This account follows a nanobody, a single-domain antibody, as it was altered step by step against a transmembrane protein from Candidatus Magnetomorum sp. HK-1; the sequence used may be only one domain of it. Structures and outcomes alike were computed rather than measured, so real experiments could disagree with them.

Target sequence: MFSNRLYKILLFLIICLPAHALAQDRAQLMKAGFIAKFVQFTTWPAELSNQSDEFLITVIGKGSIHGVFEKLFKNKKFKDSPIKVKHISKVDDINNPNILFITRDMSSELNNIFEKIRNKSIMTVSDTDGFCKKGVLINFYITDKGTLHFELNSTVIKQTPLKINLLLLEIARVIH

Starting nanobody: EVQLVESGGGLVQAGGSLRLSCVASGITLKNSFLAWYRQPPGNERDWVATIIFDLTYYADSVKGRFTVSRDNAKNTLYLQMNSLEPEDTATYYCWDMWRNIWGQGTLVTVSS

Residues are numbered sequentially along each chain as shown. The starting design was modelled against a largely greasy patch of the target, built from helices (L22 to F41, L72 and F73, L167 to I171) and a strand (T147 to F150). Among the few charges there were K37, in a helix, and K76, in a loop.

The nanobody's CDR3 supplied W98, which sat among the target's F34, K37, F38, F41, F150, L168 and I171, while M97 touched M30 and F34. From CDR1, F33 lay against G33, A36 and K37, and the backbone of N31 hydrogen-bonded to K37. From CDR2, I52 met L29 and G33, F53 met A36 and L72, L55 met L72, and Y57 met L29. Framework residue W47 covered R26, and W95 rested on T147. Each mutant below was compared with the parent, meaning the best design so far.

The first mutant carried S32→E in CDR1 and D54→E in CDR2. The pair was predicted to be neutral for binding, so the parent stayed. S32 had only grazed the target's K37, and D54 had no lasting contact. Both new glutamates were modelled in salt bridges, E32 with K37 and E54 with K76. Perhaps exposed charge pairs like these add little, because both partners must give up water to meet.

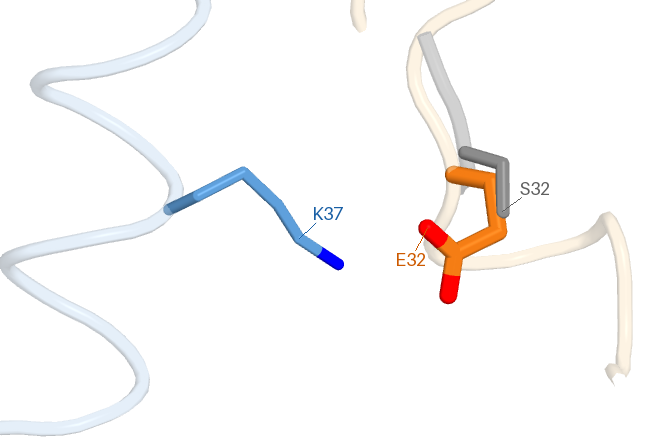
S32→E beside the target's K37, with the old side chain in gray, the new one in orange and the target in blue. The close-ups each come from a single predicted structure, whose polar contacts are dashed; the text follows the consensus of the predictions, so the two can differ.

The next mutant combined F33→T in CDR1 with F53→Y in CDR2. What this pair did to binding, by prediction, was weaken it, and the parent was kept. In the parent, F33 covered G33, A36 and K37, and F53 covered A36 and L72. The mutant's pose was too uncertain to read contacts from. Threonine is smaller and more polar than phenylalanine, which may have cost greasy contact, but the two changes cannot be separated.

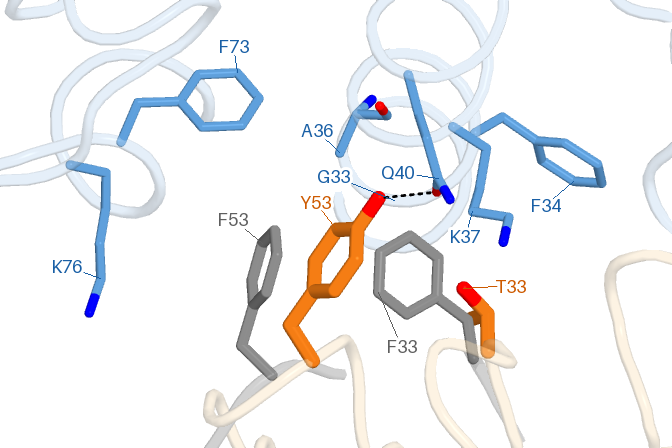
F33→T and F53→Y near the target's G33, A36, K37 and F73.

Then came I52→L, a single substitution in CDR2. Its predicted effect on binding was listed as null, and the parent was unchanged. I52 had touched L29 and G33; L52 kept G33 and exchanged L29 for L72. The two side chains are equally greasy and alike in size, which probably explains the even result.

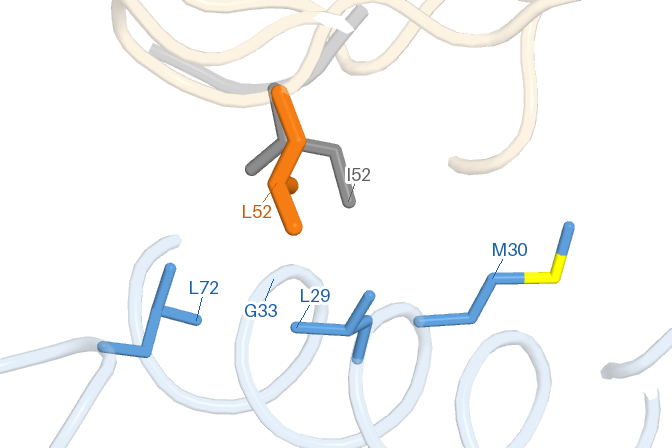
I52→L near the target's L29, G33 and L72.

Another single substitution followed at CDR1, F33→M. It was predicted to be favorable for binding, and this mutant became the parent. F33 had rested on G33, A36 and K37, whereas M33 settled on G33 and F34. Nearby, F53 gained contact with K37, the backbone of W98 gained a hydrogen bond to H149, and M97 lost F34. Methionine's flexible, nonpolar chain may simply have fitted this helix better than a rigid ring.

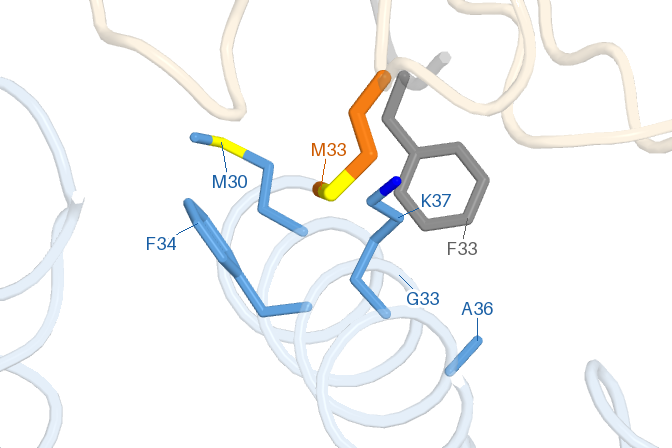
F33→M near the target's G33, F34, A36 and K37.

S32→E returned, now joined by W98→F in CDR3. What the pair did to binding, by prediction, was strengthen it, and both substitutions entered the parent. E32 formed a salt bridge with K37. F98 kept most of the pocket (F34, K37, F41, F150, L168 and I171) but gave up F38 and the backbone hydrogen bond to H149. F53 moved off K37 and onto L72 and F73. A smaller aromatic ring may have let its neighbors settle, though the credit cannot be divided between the two changes.

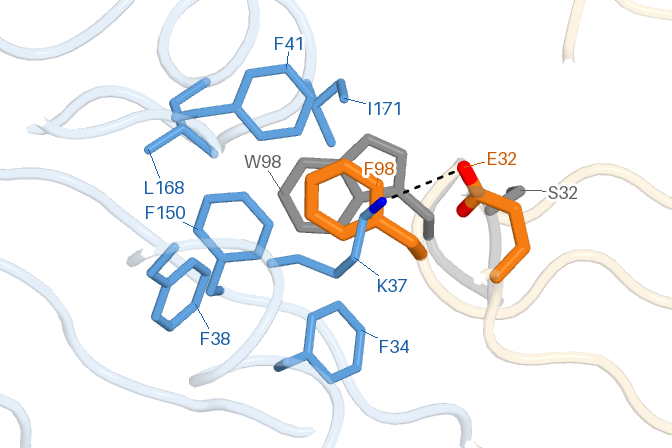
S32→E and W98→F, with the target's K37, F38, F41, F150 and L168 among the residues drawn.

The following mutant paired F53→Y with F98→W, restoring the original tryptophan. The predicted effect on binding was listed as unfavorable, and the parent stood. F53 had touched A36, L72, F73 and K76; Y53 kept only A36. W98 regained F38 and held the rest of its pocket, so more contact there did not rescue the design. Tyrosine's polar hydroxyl may suit this greasy surface poorly.

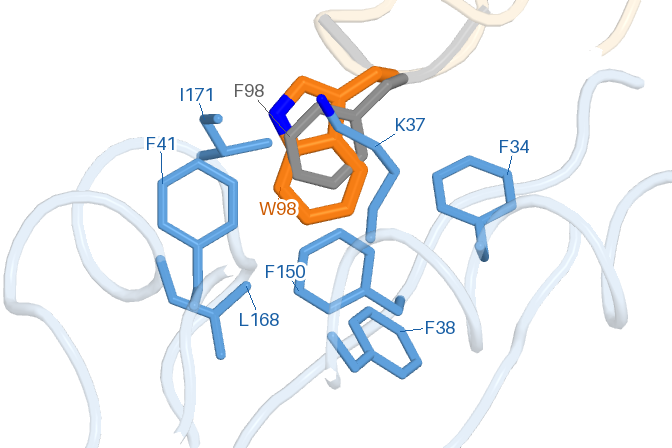
F98→W among the target's F34, F38, F41, F150, L168 and I171.

F53→Y was then tested with M97→W in CDR3. The pair was predicted to be unfavorable for binding, and the parent was retained. Y53 again held only A36, losing L72, F73 and K76. W97 stayed on M30, as M97 had, while M33 exchanged M30 for K37. The lost contact at position 53 is the likelier cause, although M97→W was not tested alone.

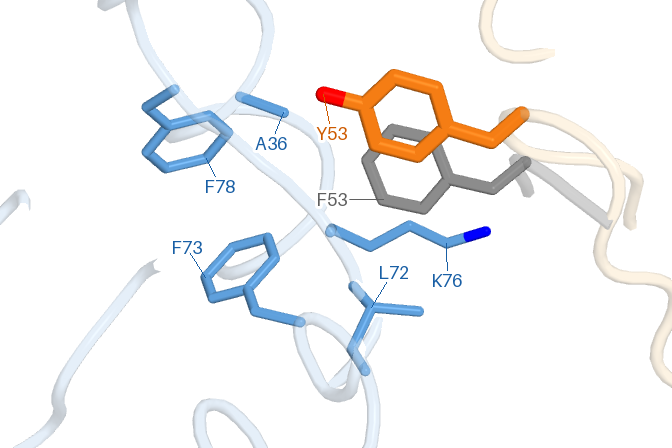
F53→Y near the target's A36, L72, F73 and K76.

Y57→L in CDR2 came next, together with F98→W. What the two did to binding, by prediction, was weaken it, so neither was kept. L57 held L29, as Y57 had, and added R26. W98 again reached F38, but M33 lost M30 and F53 lost F73. The bulkier tryptophan may have disturbed its neighbors, though this pairing cannot prove it.

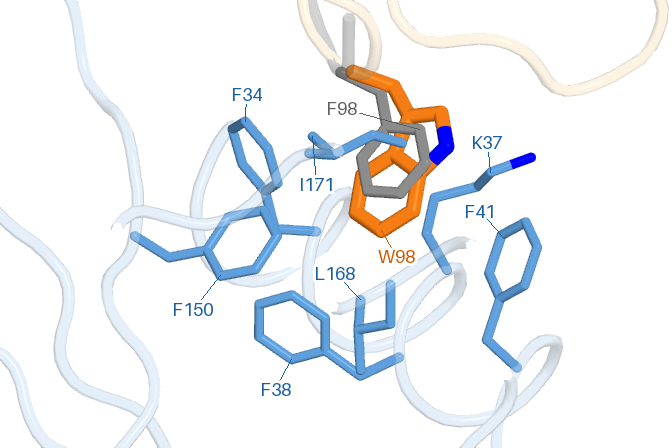
F98→W in the pocket formed by the target's F34, K37, F38, F41, F150, L168 and I171.

The next mutant joined E32→W to Y57→A. Their predicted effect on binding was listed as unfavorable, and the parent remained. E32 had been in a salt bridge with K37, which W32 only brushed. A57 had little left to offer L29, although I52 picked up that residue. Losing a charge pair and a large side chain together plausibly hurt, in unknown proportions.

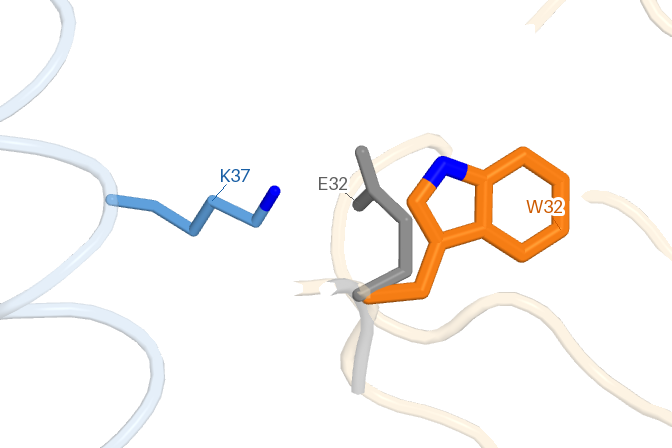
E32→W beside the target's K37.

In CDR3, F98→Y was combined with R99→H. The pair was predicted to be strongly unfavorable for binding, and the parent was untouched. F98 had filled the pocket around F41, F150 and L168, while R99 sat near K37, a charge of the same sign. No reliable pose emerged for the mutant, so its contacts cannot be compared. Placing a hydroxyl among so many greasy side chains is a plausible cost.

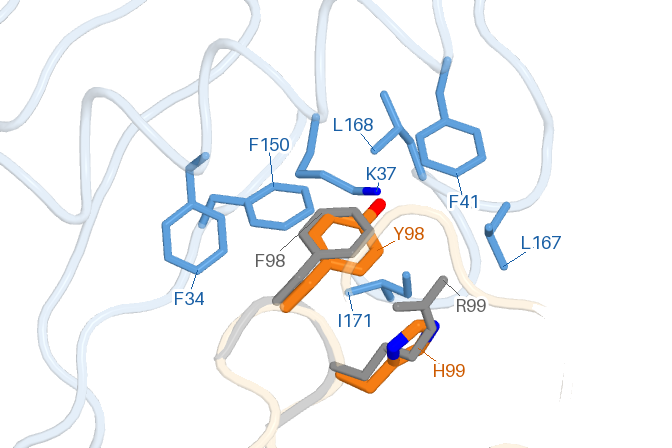
F98→Y and R99→H laid onto the earlier design's pose, near the target's F34, K37, F41, F150 and L168.

Y57→W was tested alone in CDR2. What it did to binding, by prediction, was leave it as it was, and the parent held. Both Y57 and W57 rested on L29. One large aromatic ring had taken over from another, which fits the lack of change.

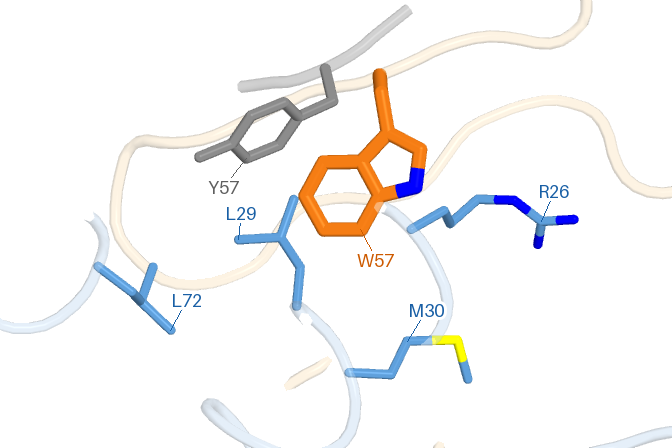
Y57→W near the target's R26, L29, M30 and L72.

M33→S and F53→V were then made together. Their predicted effect on binding was listed as unfavorable, and the parent was kept. M33 had covered M30, G33 and F34, and F53 had covered A36, L72, F73 and K76; neither replacement kept a steady contact. I52 gained L29, and M97 gained G33 and F34, but this did not compensate. Both new side chains are smaller, so lost greasy surface is the likely reason.

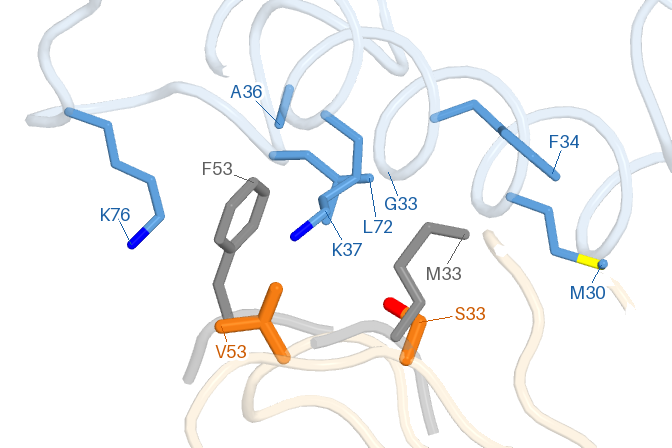
M33→S and F53→V near the target's M30, G33, F34, A36 and L72.

M33→K followed, alongside Y57→F. The pair was predicted to be strongly unfavorable for binding, and the parent did not change. M33 had sat on M30, G33 and F34, and Y57 on L29. The mutant's pose could not be trusted, so no new contacts can be described. A positive charge placed on a greasy patch, with K37 close by, is the probable problem.

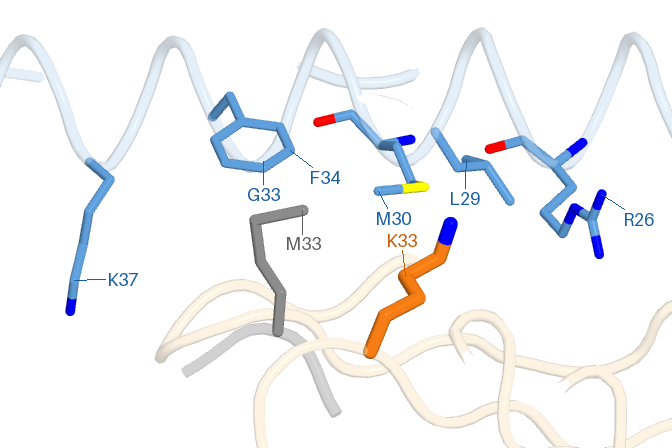
M33→K near the target's M30, G33, F34 and K37.

L55→M was a lone substitution in CDR2. What it did to binding, by prediction, was leave it as it was, so the parent continued. L55 and M55 both lay against L72. Each is nonpolar and of similar bulk, which probably made them interchangeable.

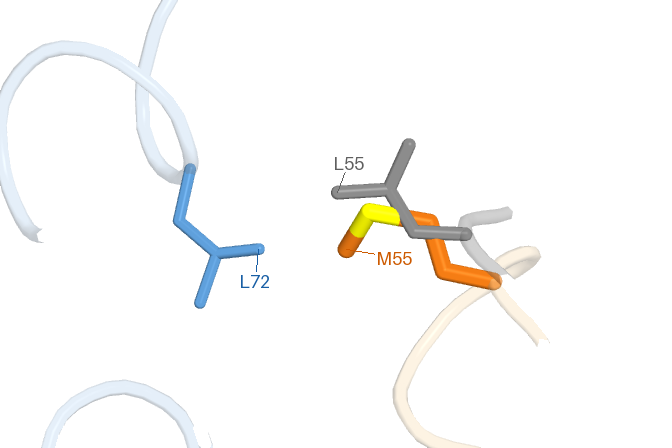
L55→M beside the target's L72.

E32→Y was next, with Y57→F. The predicted effect on binding was listed as unfavorable, and the parent stayed in place. Y32 lost the salt bridge to K37 and found no steady contact, while F57 still rested on L29 and M33 gained K37. With position 57 little altered, the missing negative charge is the likelier cause.

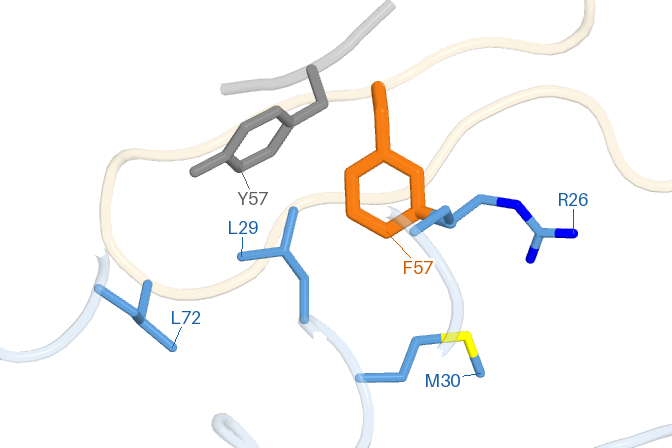
Y57→F near the target's R26, L29, M30 and L72.

The next mutant brought F53→W and Y57→L together in CDR2. The pair was predicted to be strongly favorable for binding, and it became the parent. W53 kept F73 and K76, left A36 and L72, and gained L29, A32 and G33. L57 held L29 and added R26. Around them, W47 gained L22, I52 gained L29, and L55 moved from L72 to L29. The larger, greasy tryptophan probably covered more of the helix, but the share owed to each substitution is unknown.

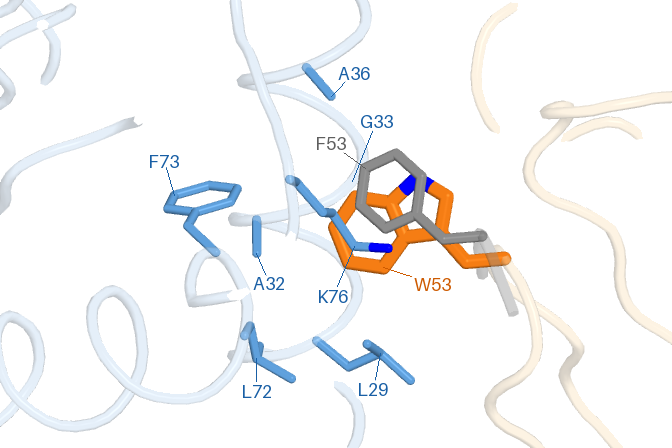
F53→W near the target's L29, A32, G33, F73 and K76.

E32→R and M97→P were then added to this new parent. What they did to binding, by prediction, was weaken it, and the parent was retained. R32 placed a positive charge near K37 where E32 had made a salt bridge. P97 kept M30 and gained F34, yet I52 lost M30, and W53 lost L29 and A32 while gaining A36. Repulsion between like charges is a reasonable explanation, though proline may also have contributed.

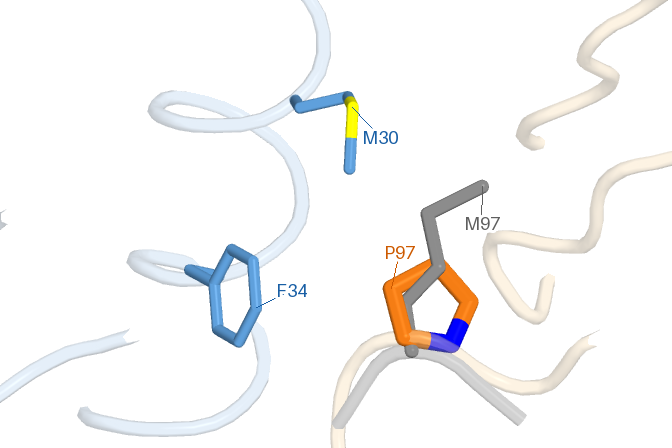
M97→P near the target's M30 and F34.

L55→N and A59→L, both in CDR2, were also tried together. Their predicted effect on binding was listed as null, and the parent stood. N55 still touched L29, while L59 lost the slight contact A59 had made with L22. W53 exchanged L29 for A36. These small shifts do not clearly explain why the result was even.

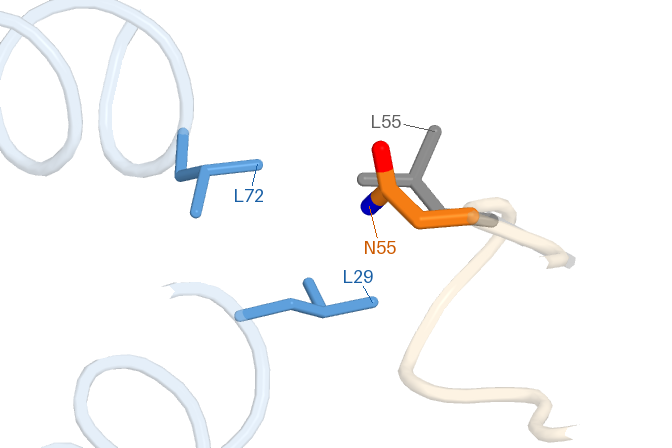
L55→N near the target's L29 and L72.

The best design overall was therefore the mutant that introduced W53 and L57. It also carried E32, M33 and F98, and was predicted to bind far better than the starting nanobody.

Best design: EVQLVESGGGLVQAGGSLRLSCVASGITLKNEMLAWYRQPPGNERDWVATIIWDLTLYADSVKGRFTVSRDNAKNTLYLQMNSLEPEDTATYYCWDMFRNIWGQGTLVTVSS

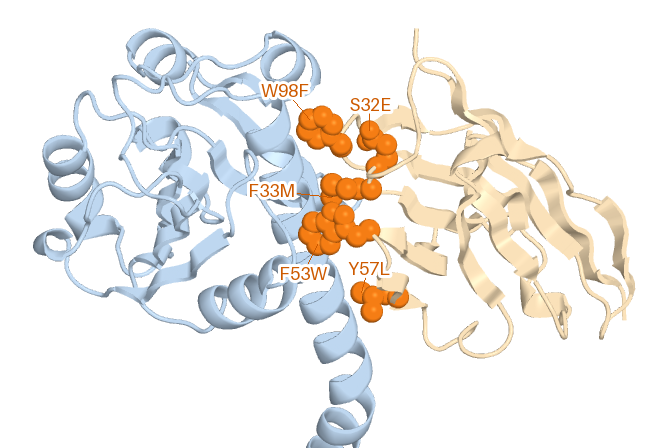
The whole complex, with the target in pale blue, the nanobody in pale orange and the side chains that differ from the start as orange spheres.

For this target, the predictions favor a binder that spreads greasy side chains over the helix from L22 to F41 and fills the neighboring pocket around F41, F150, L168 and I171. Binder position 33 is best supported: methionine beat phenylalanine on its own, while mutants with threonine, serine or lysine there did worse, each alongside another change.

At position 53, the predictions favor a large, nonpolar aromatic. Tryptophan appeared in the strongest gain, together with L57, whereas mutants with tyrosine or valine fell behind. Position 98 appears to want phenylalanine. Mutants that returned to tryptophan or took tyrosine lost ground, though always with a partner change.

At position 32, glutamate facing the target's K37 looks preferable to tryptophan, tyrosine or arginine, again judged only from pairs. A salt bridge alone promises little, since the first pair of glutamates brought no predicted gain.

Positions 52, 55 and 57 are more forgiving. Leucine at 52, methionine at 55 and tryptophan at 57 were each neutral alone, and leucine at 57 was part of the best design. What to avoid, on these predictions, is shrinking the side chains at 33 and 53, putting polar groups into the greasy contacts at 33, 53 and 98, and adding positive charge near K37.